# Side-chain swaps in a minibinder against a STY0301 family protein

An exposed, highly charged strand poses a particular chemical problem: a binder must meet its backbone hydrogen-bonding groups and accommodate its side chains while competing with water. Here the strand belongs to a STY0301 family protein from the Telluria group, and the binder has 63 residues. All structures and outcomes come from computation, not from measurements of binding.

Target: MRANLMLAAVLTAQSHAADVDQLNCPPSVPITMAPEGVSALQEWRVEGSRVLYLNSATPIAGPPEQHGDLAEYTSRRGKNTWSYTYNLQRDFPDGKWLECGYGTHNQLTLSRRMPDAIKACTFLYKRGEKAGQFDVKIDCR

Starting binder: MAVRILSPYPDGDKAVTYEEDDGEEVTEVHRYYPDDPESVDERVRRQAERVAEELGLPVVDDD

Structure prediction before any mutation:
């Protein structure tokens, strides 16, 4: 917890549980992958991924069905990290949403609505412990 | 060092790039809007000049 002098006080449990947890992407998603039309593939053995790892996190305009990708951001590239900062002060009539992408091609996304009062978010990336995994820290204000 | 204006995107978007004192490379992406009364060229020039003044650097337009 950043700036946590107040967390030593009675307020610790009340202030951080909901907002922090709501703005994190799960680091991985368990999946079941199977082709459609398996009967046409009877002579073949099928093996698919059972987990996809976090690949990206970004804010979007409206729910994922609207495909409201945000084109304007500031990227920063340091030695071992990189980040993207989005200005979210504009009007978002269908809300501001967090979209978490999984798999090396973002084959699956998880999305949830963010608080409407958020004015900016920074998404800070570093490589995770597993190949193809990124750790993304989300800091909104 | 310089604050650079780049046109690396086929859709007319522009970028302003520069390096901060700690070596961090920064890129700001500015979207082209065909109906915008202020052109993206005007917006990126203004932003690049603001950053250049803050950093004490020249502006270079790679167009």

The site comprises target strand residues Y73 to R77 and loop residues A71, E72, G78 and R90. Binder E25, T27 and V29, in the third strand, pair through their backbones with target R77, S75 and Y73. Binder E20 and E24 form salt bridges with target R76, and binder R43 forms one with target E72. Each variant is compared with the baseline, the best design so far, and all swaps are in the binder.

## 1. E25D and V29N

E25D with V29N leaves predicted binding essentially unchanged. Both positions keep their backbone pairing. Binder N29 trades valine's packing on target Y73 for a hydrogen bond to that residue's backbone. Elsewhere, binder D36 gains a salt bridge with target R90, while binder R31 loses contact with target A71. These changes may offset one another, and the starting design remains the baseline.

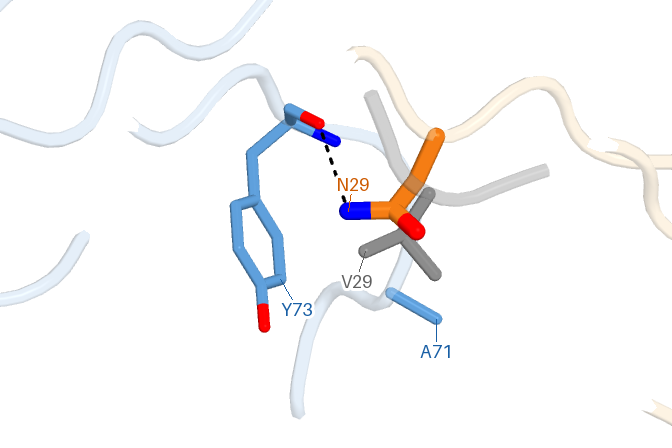
V29N beside target A71 and Y73, with the old side chain gray, the new one orange and target residues blue. In every panel, a dashed line is a polar contact in that particular model; the text goes by what most predictions agree on, which may be fewer bonds.

## 2. E24W and V26Y

E24W with V26Y is predicted to impair binding, and no reliable pose emerges. Both original strand residues lie against target R76. Aromatic rings can stack on arginine, but here they may be too bulky, and tryptophan cannot replace the glutamate's salt bridge.

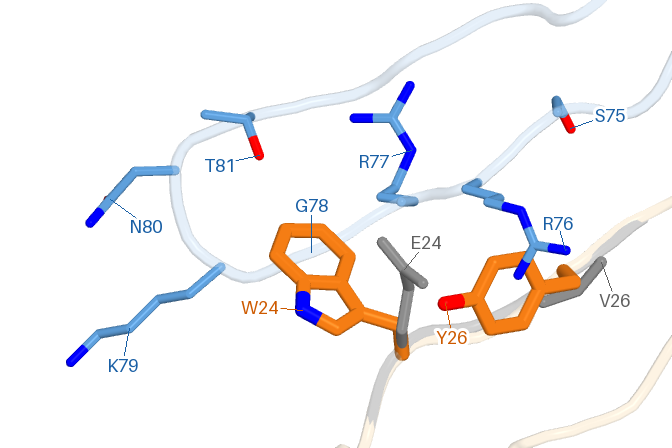
E24W and V26Y overlaid on the baseline pose, beside target S75 to T81.

## 3. E25Y and V29T

With E25Y and V29T, predicted binding is reduced. Both positions normally pair with the target strand, and threonine puts a hydroxyl where valine touches target Y73. Since polar asparagine is tolerated there in variant 1, polarity alone is an unlikely explanation. The pose is too uncertain to identify a cause.

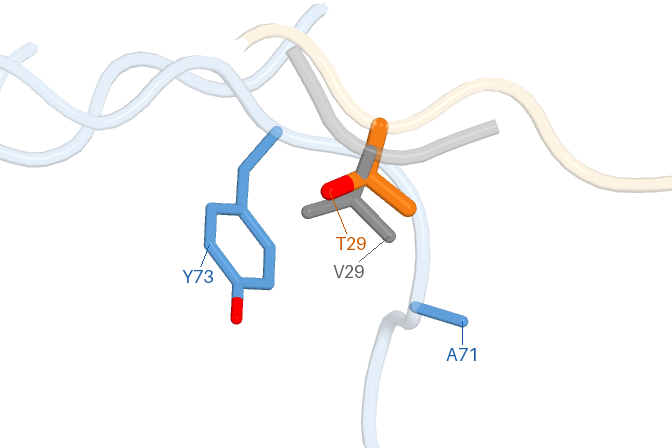
V29T beside target A71 and Y73.

## 4. R31Q and Q47E

R31Q with Q47E is predicted to improve binding. In the binder loop, Q31 keeps arginine's backbone hydrogen bond and packing with target E72, though not its contact with A71. Helix position 47 has no persistent target contact before or after. The more negative binder may better suit this arginine-rich site, but the contacts show no clear cause. Both swaps enter the baseline.

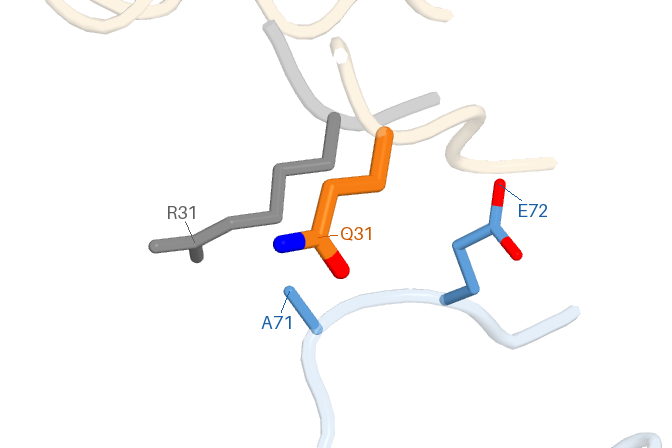
R31Q beside target A71 and E72.

## 5. D13E and E25D

D13E with E25D gives a predicted loss. The longer loop residue E13 settles against target A71, which aspartate only grazes, and binder D25 keeps its backbone pairing. Binder Y33 gains packing and a hydrogen bond with target E72, but binder Q31 loses its backbone bond to that residue. The lost bond may outweigh the additions.

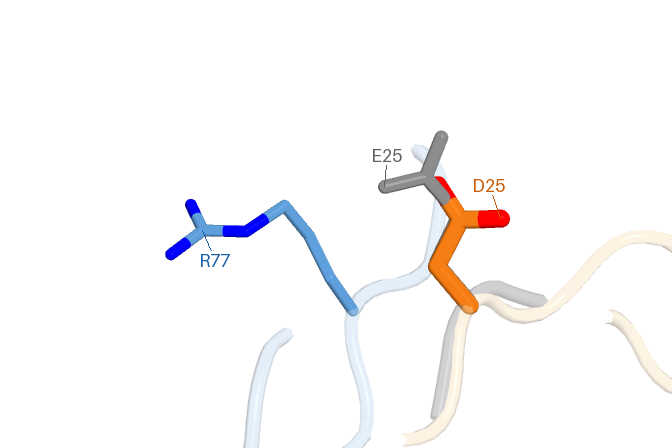
E25D beside target R77.

## 6. Y18L and Y33Q

Y18L with Y33Q is predicted to destabilize the complex greatly, leaving no dependable pose. In the baseline, Y18 in the binder's second strand only brushes target R76, while loop residue Y33 hydrogen-bonds to target R90. Glutamine may not reproduce that reach, or losing either ring may unsettle the binder's fold.

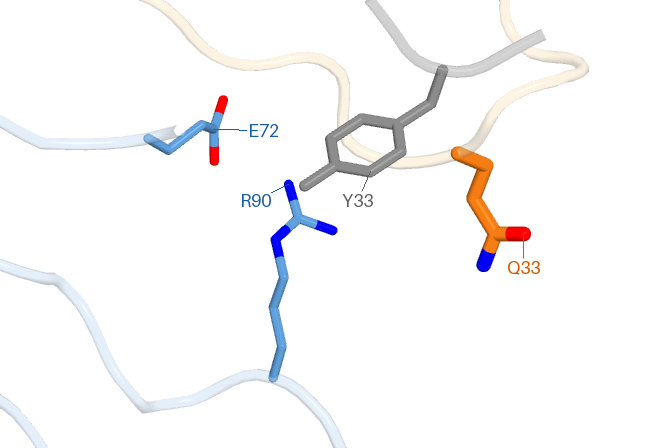
Y33Q overlaid on the baseline pose, beside target E72 and R90.

## 7. T27I and Q31P

The variant carrying T27I and Q31P is predicted to bind far worse and cannot be placed with confidence. The original residues make backbone bonds to target S75 and E72, respectively. Proline lacks an amide hydrogen and restricts the loop, which could disrupt the E72 bond, although isoleucine may also contribute.

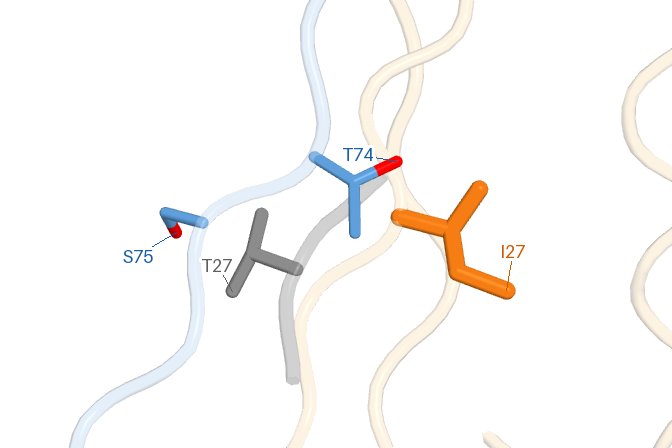
T27I overlaid on the baseline pose, beside target T74 and S75.

## 8. E28Q and V29M

Predicted binding is improved by E28Q with V29M. The contacts persist: binder Q28 rests on target T74, and binder M29 both pairs with and lies against target Y73. Flexible methionine may fit the aromatic ring better, or neutral glutamine may be easier to shield from water than glutamate. Both swaps are carried forward.

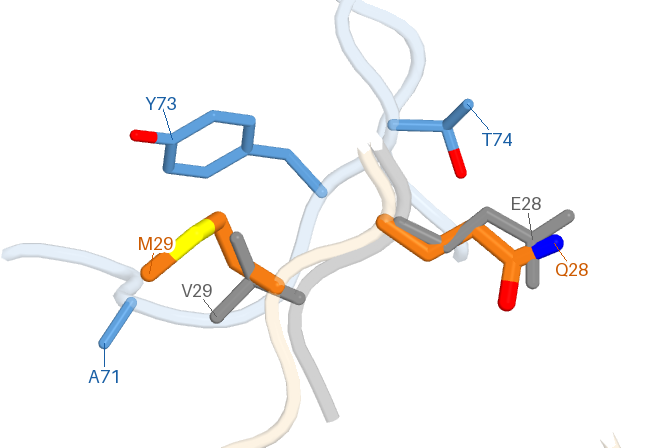
V29M and E28Q beside target A71, Y73 and T74.

## 9. E20M and V40I

E20M with V40I yields a predicted gain. Position 20, in the binder's second strand, gives up its salt bridge with target R76, and neither methionine nor helix residue I40 makes a lasting target contact. The interface does not explain the gain, which might arise within the binder. This variant becomes the baseline.

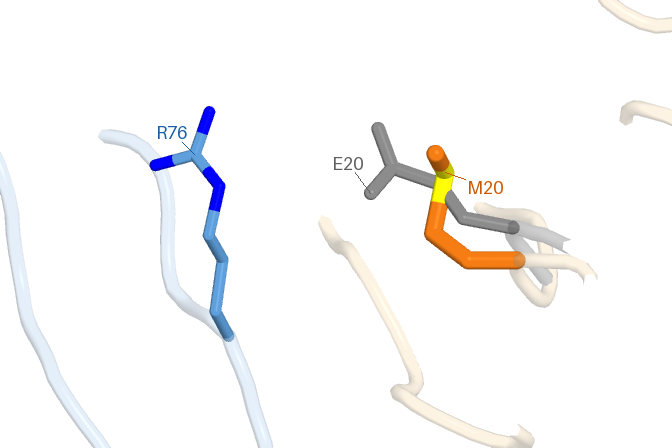
E20M beside target R76.

## 10. E24K and Q28V

E24K with Q28V is predicted to impair binding severely, with no trustworthy pose. In the baseline, binder E24 lies against target R76, and binder Q28 against target T74. Lysine brings a positive charge next to target R76 and R77, so repulsion is plausible, but valine's effect cannot be separated.

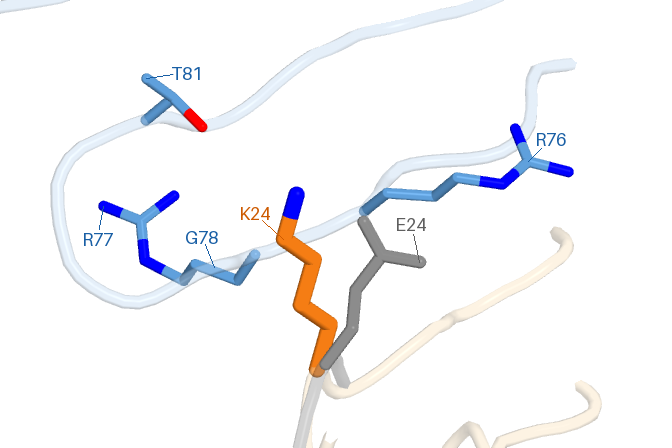
E24K overlaid on the baseline pose, beside target R76, R77, G78 and T81.

## 11. E24K and Q28A

E24K with Q28A produces a large predicted loss, and the pose is again uncertain. Alanine offers target T74 little surface to pack against. The shared lysine strengthens the case for charge repulsion, although both variants also remove binder Q28.

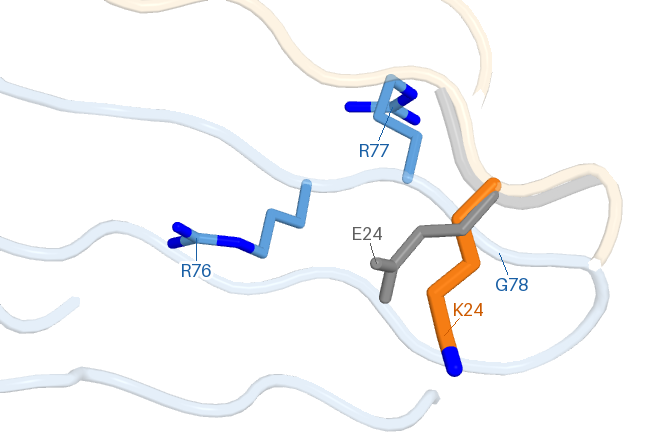
E24K beside target R76, R77 and G78.

## 12. M29V and Q31R

M29V with Q31R reduces predicted binding. These swaps restore the starting residues and preserve the contacts with target A71, E72 and Y73, so the contact pattern offers no explanation. The result agrees with variants 4 and 8 in suggesting that M29, Q31 or both are preferable.

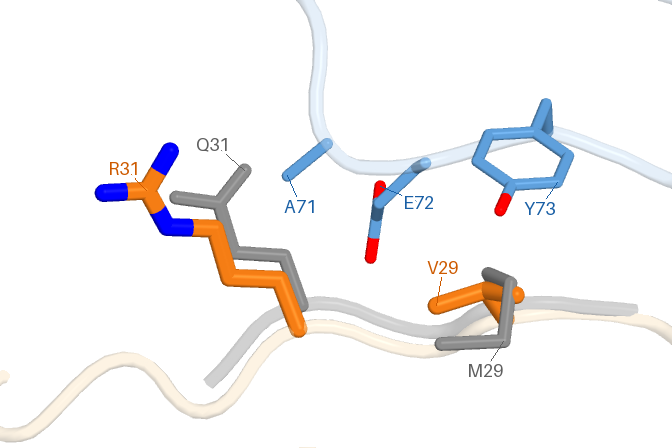
M29V and Q31R beside target A71, E72 and Y73.

## 13. E25P and M29I

E25P with M29I is predicted to destabilize the complex sharply, and no convincing pose is found. Proline cannot donate a backbone hydrogen bond and probably disturbs pairing with target R77. Branched isoleucine may also fit target Y73 less well than methionine.

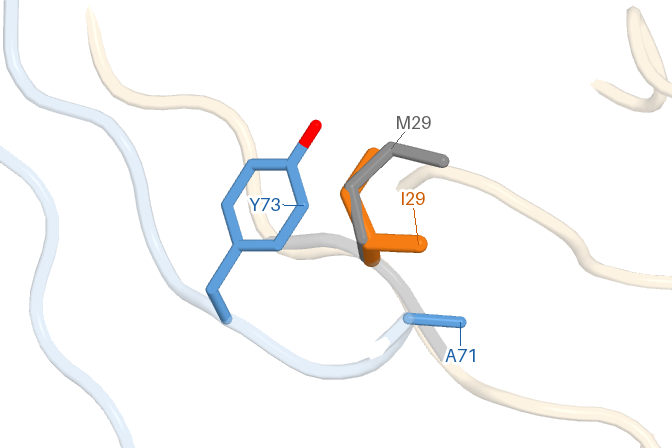
M29I overlaid on the baseline pose, beside target A71 and Y73.

## 14. D13K and M29P

With D13K and M29P, predicted binding is greatly reduced and the binder's placement is unresolved. Proline at 29 probably compromises both backbone pairing and packing with target Y73. The charge reversal at 13, a position that scarcely reaches target A71, may add to the loss.

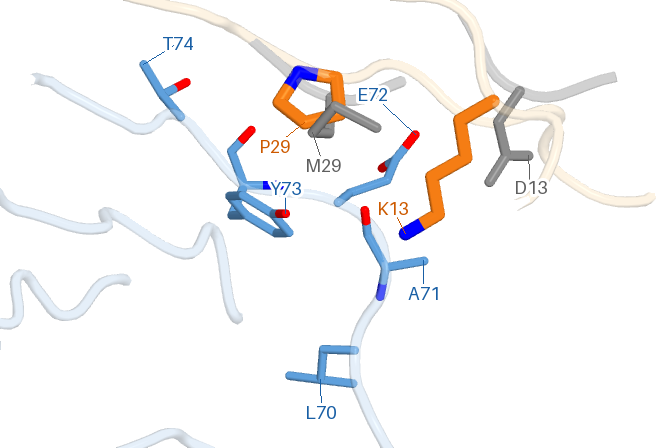
M29P and D13K overlaid on the baseline pose, beside target L70 to T74.

## 15. V26M and T27I

V26M with T27I is predicted to bind much worse. Binder M26 still lies against target R76, and binder I27 still pairs with target S75, so no lost contact accounts for the drop. T27I also appears in variant 7, making it a suspect, though it is never tested alone.

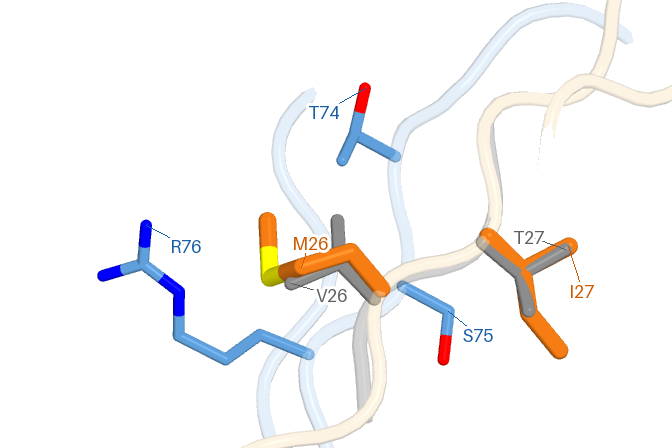
V26M and T27I beside target T74, S75 and R76.

## 16. E24D and D36E

E24D with D36E is predicted to stabilize the complex. Where the baseline's E24 only lies against target R76, the shorter D24 forms a salt bridge with it and also touches target R77. Binder D22 gains a salt bridge with R76, and binder Y33 regains its hydrogen bond to target R90. Loop position 36 stays without a stable target contact. Better placement of negative charge plausibly explains the gain, and both swaps are kept.

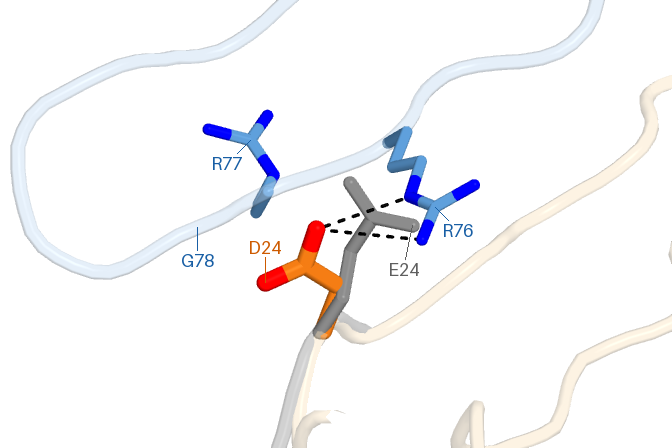
E24D beside target R76, R77 and G78.

## The resulting design

Variant 16 is the best overall, with a confidently modelled interface and far better predicted binding than the start. It carries E20M, E24D, E28Q, V29M, R31Q, D36E, V40I and Q47E.

Final binder: MAVRILSPYPDGDKAVTYEMDDGDEVTQMHQYYPDEPESIDERVRREAERVAEELGLPVVDDD

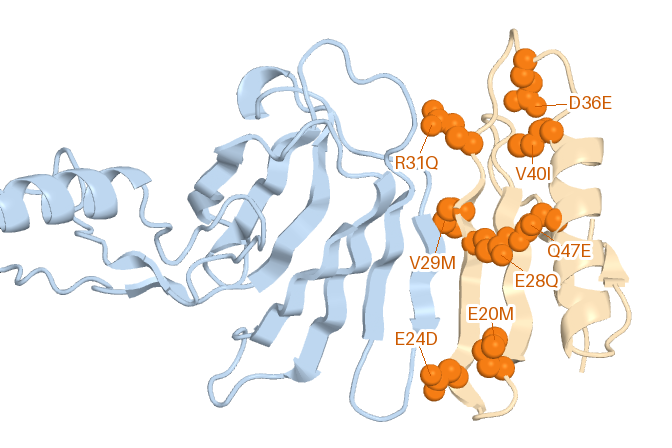
The final complex, with the target pale blue, the binder pale orange and side chains that differ from the start as orange spheres.

## What the predictions favor

The predictions favor a binder strand whose positions 25, 27 and 29 pair with the backbones of target R77, S75 and Y73. Around target R76, they favor short acidic side chains at binder 22 and 24, with compact valine at 26. The best design also keeps threonine at 27, sets neutral glutamine at 28 against target T74, and lays flexible methionine at 29 on target Y73. Binder Q31 and R43 engage target E72 through a backbone bond and a salt bridge, while binder Y33 reaches target R90.

Changes to avoid are proline at 25, 29 or 31, lysine at 24, large aromatics at 24 and 26 together, isoleucine at 27, and joint loss of Y18 and Y33. Because every swap is made alongside another, these preferences for individual positions remain inferences.